Designing a minibinder against a bacterial PIN domain-containing protein

The starting design is a 63-residue minibinder, two helices joined by a loop, modelled against a bacterial PIN domain-containing protein, or possibly one domain of it.

Target sequence: MTYRADHFTALVDACVLADVFKRNLLLHLAEAELFRPRWSPQILDETERAIKKITKGEANGAKQRAAIERAFRDACVTGHEPHIPALTLPDAGDRHVLAAAIHTNAQVLVTDNLKDFPPEELVKFGIELKSPDEFIADTITLHEQTAFSALKCMRTGYQNPALSTSKIIQFAESRGLLKTALLLKEYEQYW

Starting design: SYRELILKLLFIMEKMDIYTEEYLEKSKKGKSPKDVKEFKKMLDFFDEQFDYIAEKIDEEDKQ

The predicted pose of the binder on its target:
């Protein structure tokens, strides 16, 4: 069995991309090729709007979107819209997320809005639903050496101010990444 | 290298995000003119750094 990056395609929802800490962790793992991130133009539109709302208009998300798009040029899913009418979800406004996941053959849909994506609807398409905490922790566990190398790169890249491992663990806990935080504590000397 | 440019872009994005959150926390007590001016100056600095690195990435993609 191989744990190659091409076996783990994850469709990342806007609520995750709009959260600074969750996004940054995921993108560093993706940059290390531990999974293939996917999103759509509409997901990125929603991410921009969420960032603008979260920051009360002090940021509009355009630079974050531009960074994501340039860093992961192959991640953008298009042409998925024909799937939308056939999908059944509690909120019709979430159908585009599932449609993108189906179209790109994602193995995982990563979101904090777990109730919006009933597992019985996703299993029809072979898609597993994961919170960002679960997905990050699973990714680290499957690829410990490479994952902690990437996290060390992320942590040491914070130069003003330098961030300690304990501070990053505190951020993970405050953002609800509890499984991830425990894992980071356990291996603290390696990152 | 191309990977180094990608990492620089991610770090610029991350720094902008962190600085914005710190500014928002400060402004819960009210927005001082000094804090607003310093925040905008810092955003302009990050915007310039972003544009420079993004241009270098676009040049590497054409090669």
């Amino acid at each position: 069995m191989t744990y190659r990056a091409d076996h783990f395609t994850a469709l990342v929802d806007a609520c995750v991309l709009a959260d600074v800490f969750k996004r940054n962790l995921l993108l560093h793992l993706a940059e290390a090729e531990l999974f293939r991130p996917r999103w759509s133009p509409q997901i990125l539109d929603e991410t921009e709007r969420a960032i603008k709302k979260i920051t009360k208009g002090e940021a509009n998300g355009a630079k974050q979107r531009a960074a994501i798009e340039r860093a992961f040029r192959d991640a953008c899913v298009t042409g998925h819209e024909p799937h939308i009418p056939a999908l059944t979800l509690p909120d019709a406004g979430d159908r585009h997320v599932l449609a993108a996941a189906i179209h790109t053959n994602a193995q995982v849909l990563v979101t904090d809005n777990l109730k919006d994506f009933p597992p019985e609807e996703l299993v029809k398409f072979g898609i597993e639903l994961k919170s960002p905490d679960e997905f990050i922790a699973d990714t680290i566990t499957l690829h410990e050496q490479t994952a902690f190398s990437a996290l060390k790169c992320m942590r040491t890249g914070y130069q003003n101010p330098a961030l300690s491992t304990s501070k990053i663990i505190q951020f993970a806990e405050s953002r609800g990444l509890l499984k991830t935080a425990l894992l980071l504590k356990e291996y603290e000397q390696y990152w | 290298s191309y990977r180094e440019l990608i990492l620089k872009l991610l770090f610029i994005m991350e720094k902008m995000d962190i600085y914005t959150e710190e500014y928002l926390e400060k402004s819960k007590k009210g927005k001082s003119p000094k804090d607003v001016k310093e925040f905008k100056k810092m955003l302009d600095f990050f915007d310039e750094q972003f544009d420079y690195i993004a241009e270098k990435i676009d040049e590497e993609d054409k090669q």

Every structure and outcome here is a computer prediction, with nothing measured in a laboratory.

Helix 1 supplies most of the interface. Its L7, L10 and F11 lie against a patch that includes target H28, E31 and C153, while its R3, D17 and E21 form salt bridges with target E31, R23 and R175, respectively. Helix 2 runs along the target from K63 to R73, offering acidic side chains to this basic stretch.

1. F11M+D58E changes a helix 1 ring resting on target H28, C153, M154 and G157, and a helix 2 aspartate paired with target R70 and R73. The step is disfavored by the calculation, so the starting design stays. Methionine keeps only M154 and G157, and glutamate pairs only with R70. Either loss could be responsible.

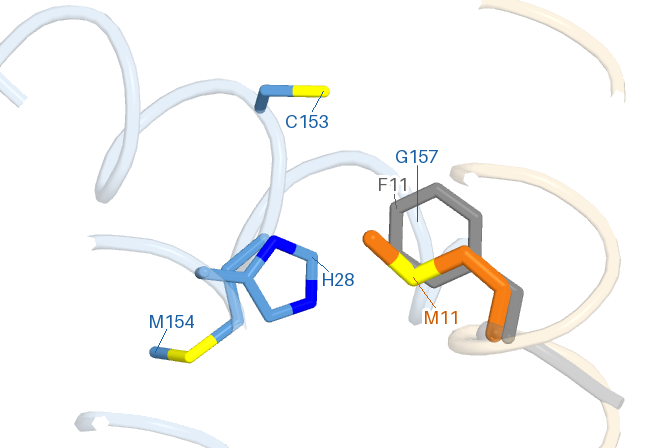
F11M beside target H28, C153, M154 and G157, with the old side chain gray, the new one orange and target residues blue. The close-ups each come from a single predicted structure, whose polar contacts are dashed; the description keeps to bonds found in a majority of the models.

2. E14F replaces a helix 1 glutamate that touches target N24 and Y158 and hydrogen-bonds to target H28. The calculation favors it, making this the best design so far. The hydrogen bond goes, but the ring meets target F21, N24, M154 and L163. This largely nonpolar site probably suits phenylalanine better than a charged group, which is costly to strip of water.

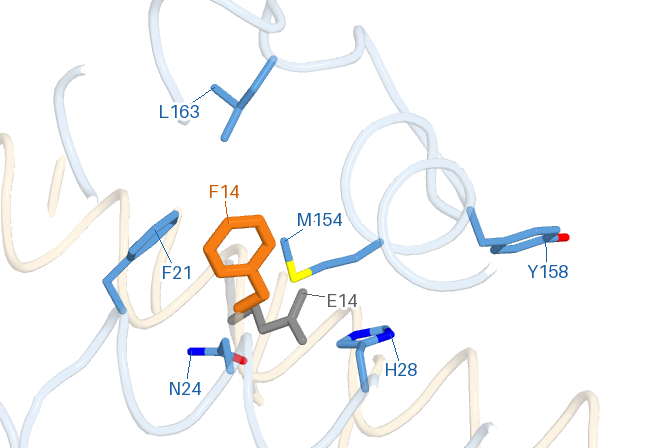
E14F among target F21, N24, H28, M154, Y158 and L163.

3. L10A+E21Q+F50L alters a leucine against target L27, H28, E31 and A71, the glutamate paired with target R175, and a helix 2 ring over target K63, A66 and A67. This combination is strongly disfavored and is dropped. The binder can no longer be placed reliably, so there are no new contacts to read. Lost nonpolar bulk and a lost charge are both plausible causes.

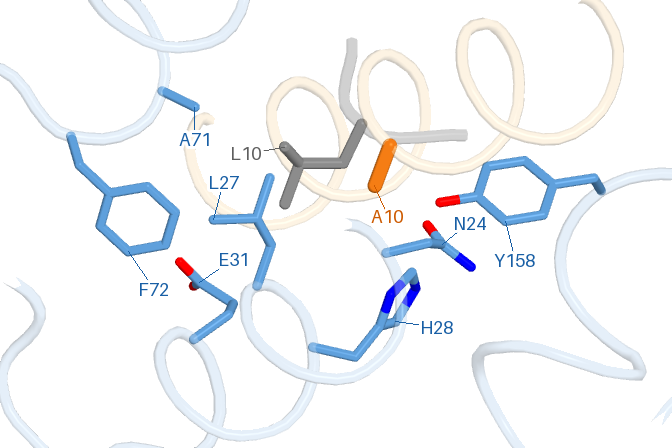
L10A with nearby target residues, including L27, H28, E31 and A71.

4. In I6M+K8H+D51A, the old isoleucine touches target A71, the lysine grazes target Y158, and the aspartate pairs with target K63. The calculation heavily disfavors the change, and E14F remains the only mutation kept. With the binder's placement again uncertain, contacts cannot explain the result.

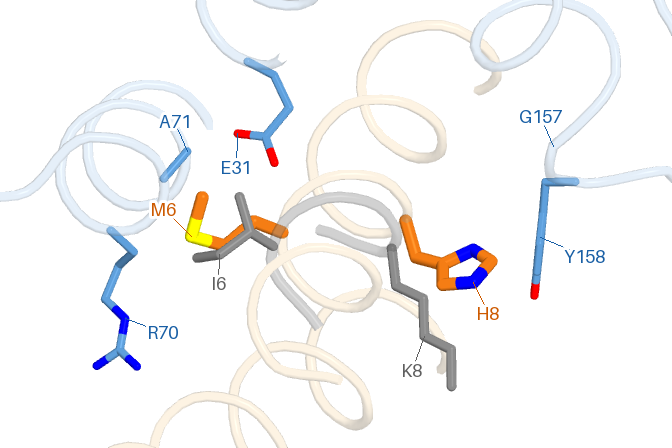
I6M+K8H with target E31, R70, A71, G157 and Y158.

5. Y2R+I18L changes two helix 1 residues, a tyrosine just within reach of target R70 and R73 and an isoleucine against target F171. The pair is favored by the calculation and joins E14F. Arginine hydrogen-bonds to the backbone of R70 and lies against R73 despite their like charges, while leucine keeps the F171 contact. Binder F14 and E21 also gain contact with target V20. The benefit may come from the hydrogen bond, a better fit around the leucine, or both.

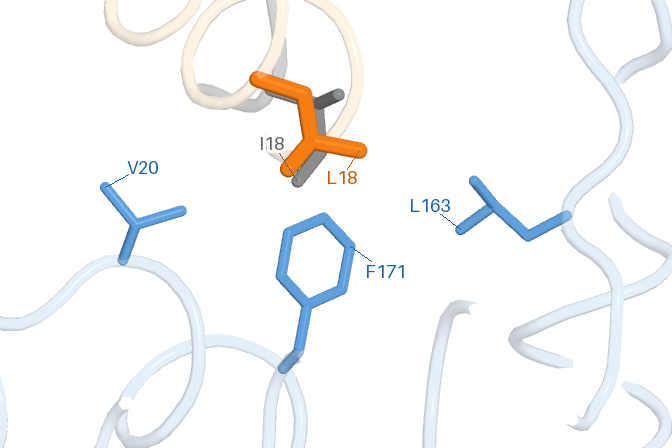
I18L beside target V20, L163 and F171.

6. L9F+K15I+D61P replaces a leucine on target A67 and R70, a lysine on target Y158, and an aspartate paired with target R73. It is strongly disfavored relative to the best design so far. Phenylalanine retains only A67, isoleucine merely brushes target L163, and proline makes no lasting contact. Proline may also fray the end of helix 2, since it lacks a backbone amide hydrogen, but these effects cannot be separated.

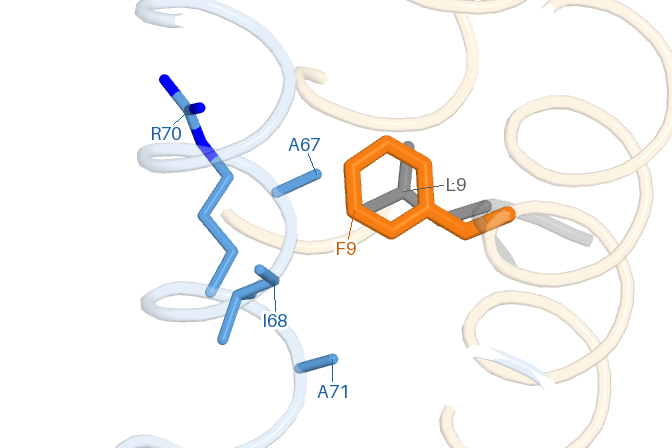
L9F near target A67, I68, R70 and A71.

7. F50L, now on its own, shrinks the side chain covering target K63, A66 and A67. The calculation neither favors nor disfavors it, and F50 stays. Leucine only skims K63 and A67, while binder M13 and M16 pick up target I68 and Q64, respectively. The ring seems dispensable here, which points to L10A, E21Q or a combined effect in step 3.

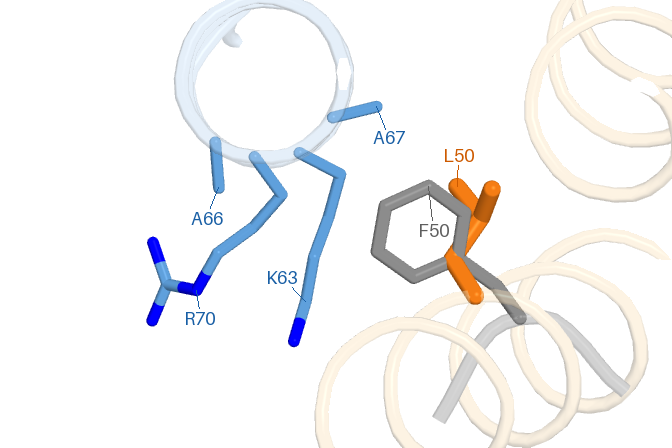
F50L opposite target K63, A66, A67 and R70.

8. L10S+L18V+A54M changes the leucine on target L27, H28 and E31, the leucine on target F171, and a helix 2 alanine on target R70. The result is sharply disfavored and is set aside. Residue 10 of the binder now makes a backbone hydrogen bond with target N24, valine hardly reaches F171, and methionine spreads over target A66, A67 and R70. The added helix 2 contacts apparently cannot make up for thinner nonpolar packing along helix 1.

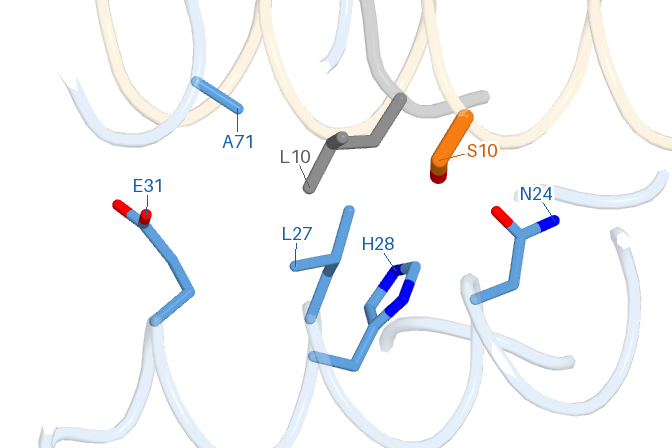
L10S with target N24, L27, H28, E31 and A71.

9. R2A+L9M swaps out the arginine bonded to the backbone of target R70 and the leucine lying on target A67 and R70. By a wide margin, the calculation disfavors this pair. Neither new residue holds a contact, and the binder shifts, with its L10 and F11 leaving target H28. One or both old side chains may help seat the start of helix 1.

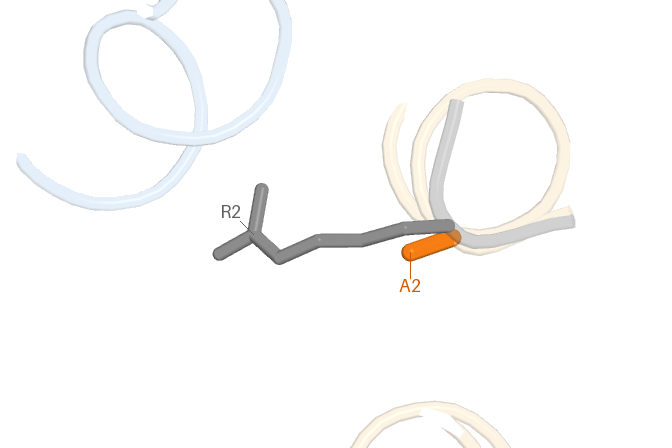
R2A, with the old binder overlaid on the new pose and no target residue near enough to draw.

10. F14K+K31A replaces the ring against target V20, N24 and L163 and the loop lysine paired with target E58. The step is strongly disfavored, so both residues stay. The new lysine touches N24 and hydrogen-bonds to the backbone of target M154, while alanine loses the salt bridge. Returning a charge to this nonpolar site is a likely cost, consistent with step 2, though the loop mutation may contribute.

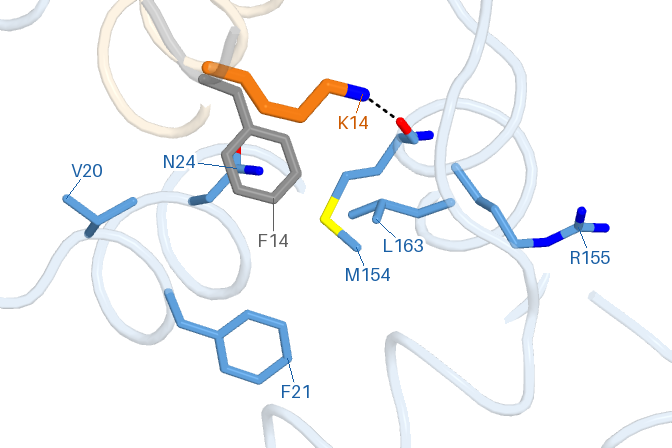
F14K among target V20, F21, N24, M154, R155 and L163.

11. L10Y changes only the leucine that sits on target L27, H28 and E31. The calculation strongly disfavors it. Tyrosine keeps those neighbours, adds target A71 and hydrogen-bonds to E31, but binder L7 loses target E31 and C153, and binder L9 loses target R70. The larger ring probably disturbs the seating of the helix. Extra contacts at one position can come at the expense of others.

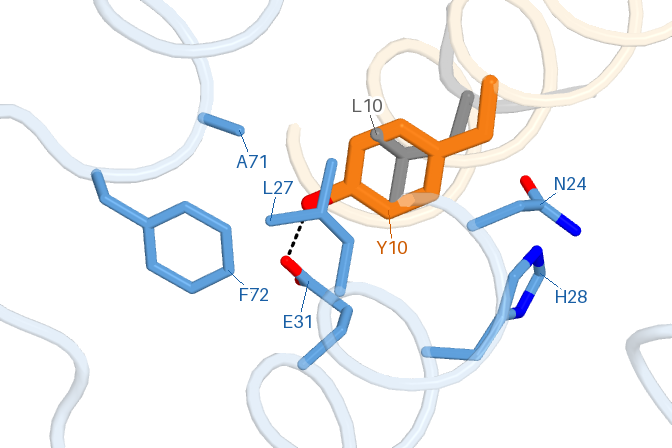
L10Y surrounded by target N24, L27, H28, E31, A71 and F72.

12. M13I+L43M+D47S alters a helix 1 methionine on target R23, Q64 and A67, plus two helix 2 residues, a leucine grazing target E58 and an aspartate against target K63. Favored by the calculation, all three mutations enter the best design so far. Isoleucine contacts K63, Q64 and A67, serine hydrogen-bonds to K63, and the new methionine has no stable target partner. A better fit around K63 is a reasonable guess, though no single mutation can be credited.

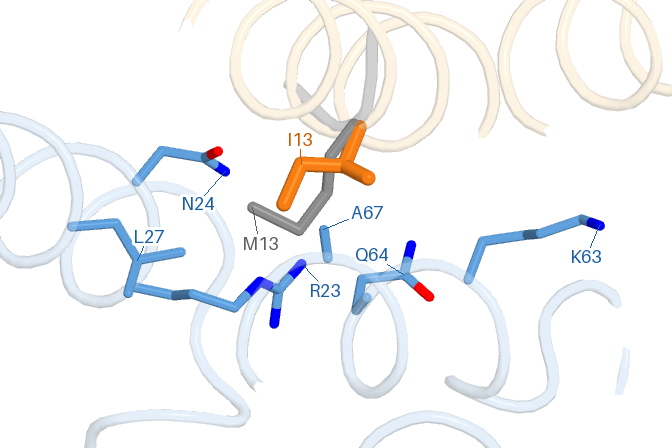
M13I with target R23, N24, L27, K63, Q64 and A67.

13. K15H+D17N+D51R changes the lysine on target Y158 and two aspartates. Binder D17 touches target V20, pairs with target R23 and hydrogen-bonds to target N24 and Q64, while binder D51 pairs with target K63. The calculation disfavors the step, and it is not kept. The binder shifts, and histidine hydrogen-bonds to Y158 and touches target L163, but asparagine keeps only V20 and arginine finds no lasting partner. Removing acids that face basic residues probably outweighs the new bond.

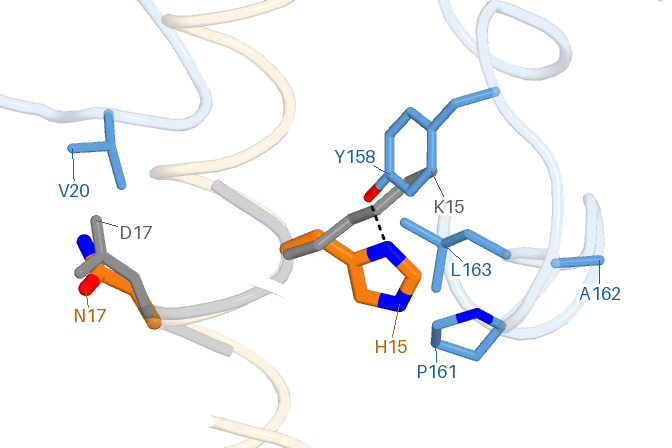
K15H+D17N near target V20, Y158 and L163, with the old binder overlaid on the new pose.

14. F11R replaces the ring now lying on target H28, C153 and G157. It comes out about even in the calculation, and F11 is retained. Arginine rests on target G157 and Y158, perhaps using its long carbon chain to replace some of the ring's packing. Such tolerance cautions against blaming step 1 on the loss of that ring alone.

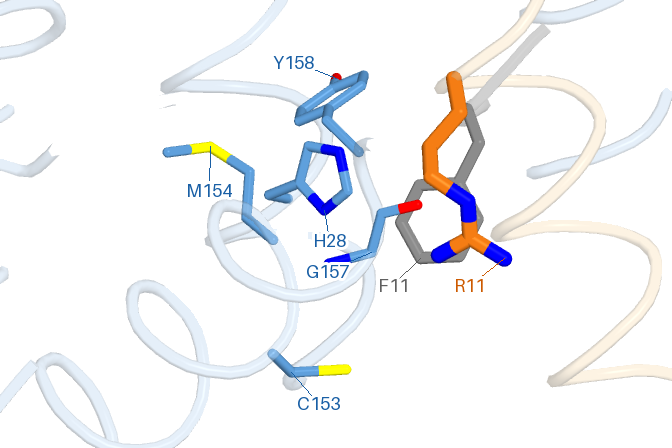
F11R beside target H28, C153, M154, G157 and Y158.

15. D17K+E21K reverses two helix 1 charges that pair with target R23 and R175, both also touching target V20. The reversal is heavily disfavored and is discarded. Both salt bridges vanish and the binder shifts, leaving its K17 on V20 and its K21 in faint contact with target F171 and S174. Lysines placed near the target's arginines plausibly turn attraction into repulsion.

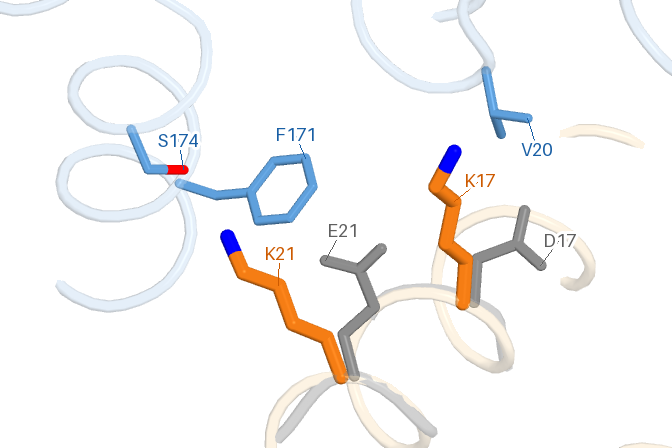
D17K+E21K near target V20, F171 and S174, with the old binder overlaid on the new pose.

The best design overall comes from step 12 and carries Y2R+M13I+E14F+I18L+L43M+D47S. The calculation favors it strongly over the start and predicts its interface with confidence.

Final design: SRRELILKLLFIIFKMDLYTEEYLEKSKKGKSPKDVKEFKKMMDFFSEQFDYIAEKIDEEDKQ

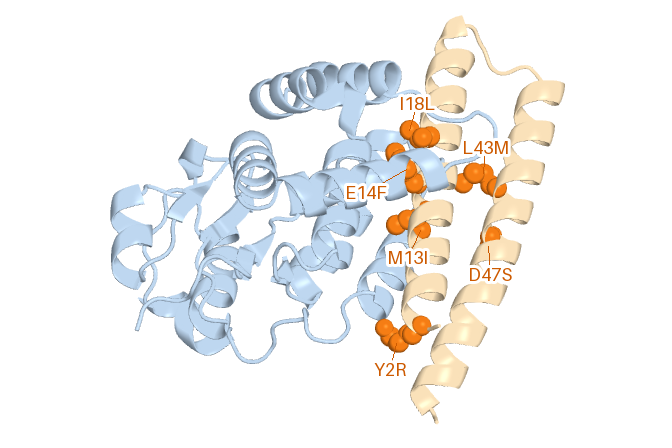
The final complex, with the target pale blue, the binder pale orange and side chains that differ from the start as orange spheres.

Against this target, the predictions favor a well-seated helix 1 with a nonpolar middle. Binder position 10 does best with leucine against target L27, H28 and E31. Tyrosine is disfavored there on its own, as are alanine and serine in combinations. Position 14 prefers phenylalanine near target M154 and L163, the only gain traced to a single mutation. Arginine at binder position 2, leucine at 9 and 18, isoleucine at 13 and serine at 47 are supported only by grouped changes. Positions 11 and 50 are more forgiving, accepting arginine and leucine, respectively.

Around this core, the predictions favor keeping acids opposite basic residues: binder D17 at target R23, binder E21 at target R175, and binder D51, D58 and D61 along target K63, R70 and R73, though none is tested alone. For predicted binding, avoid resizing L10, charging position 14, or stripping or reversing these acidic partners.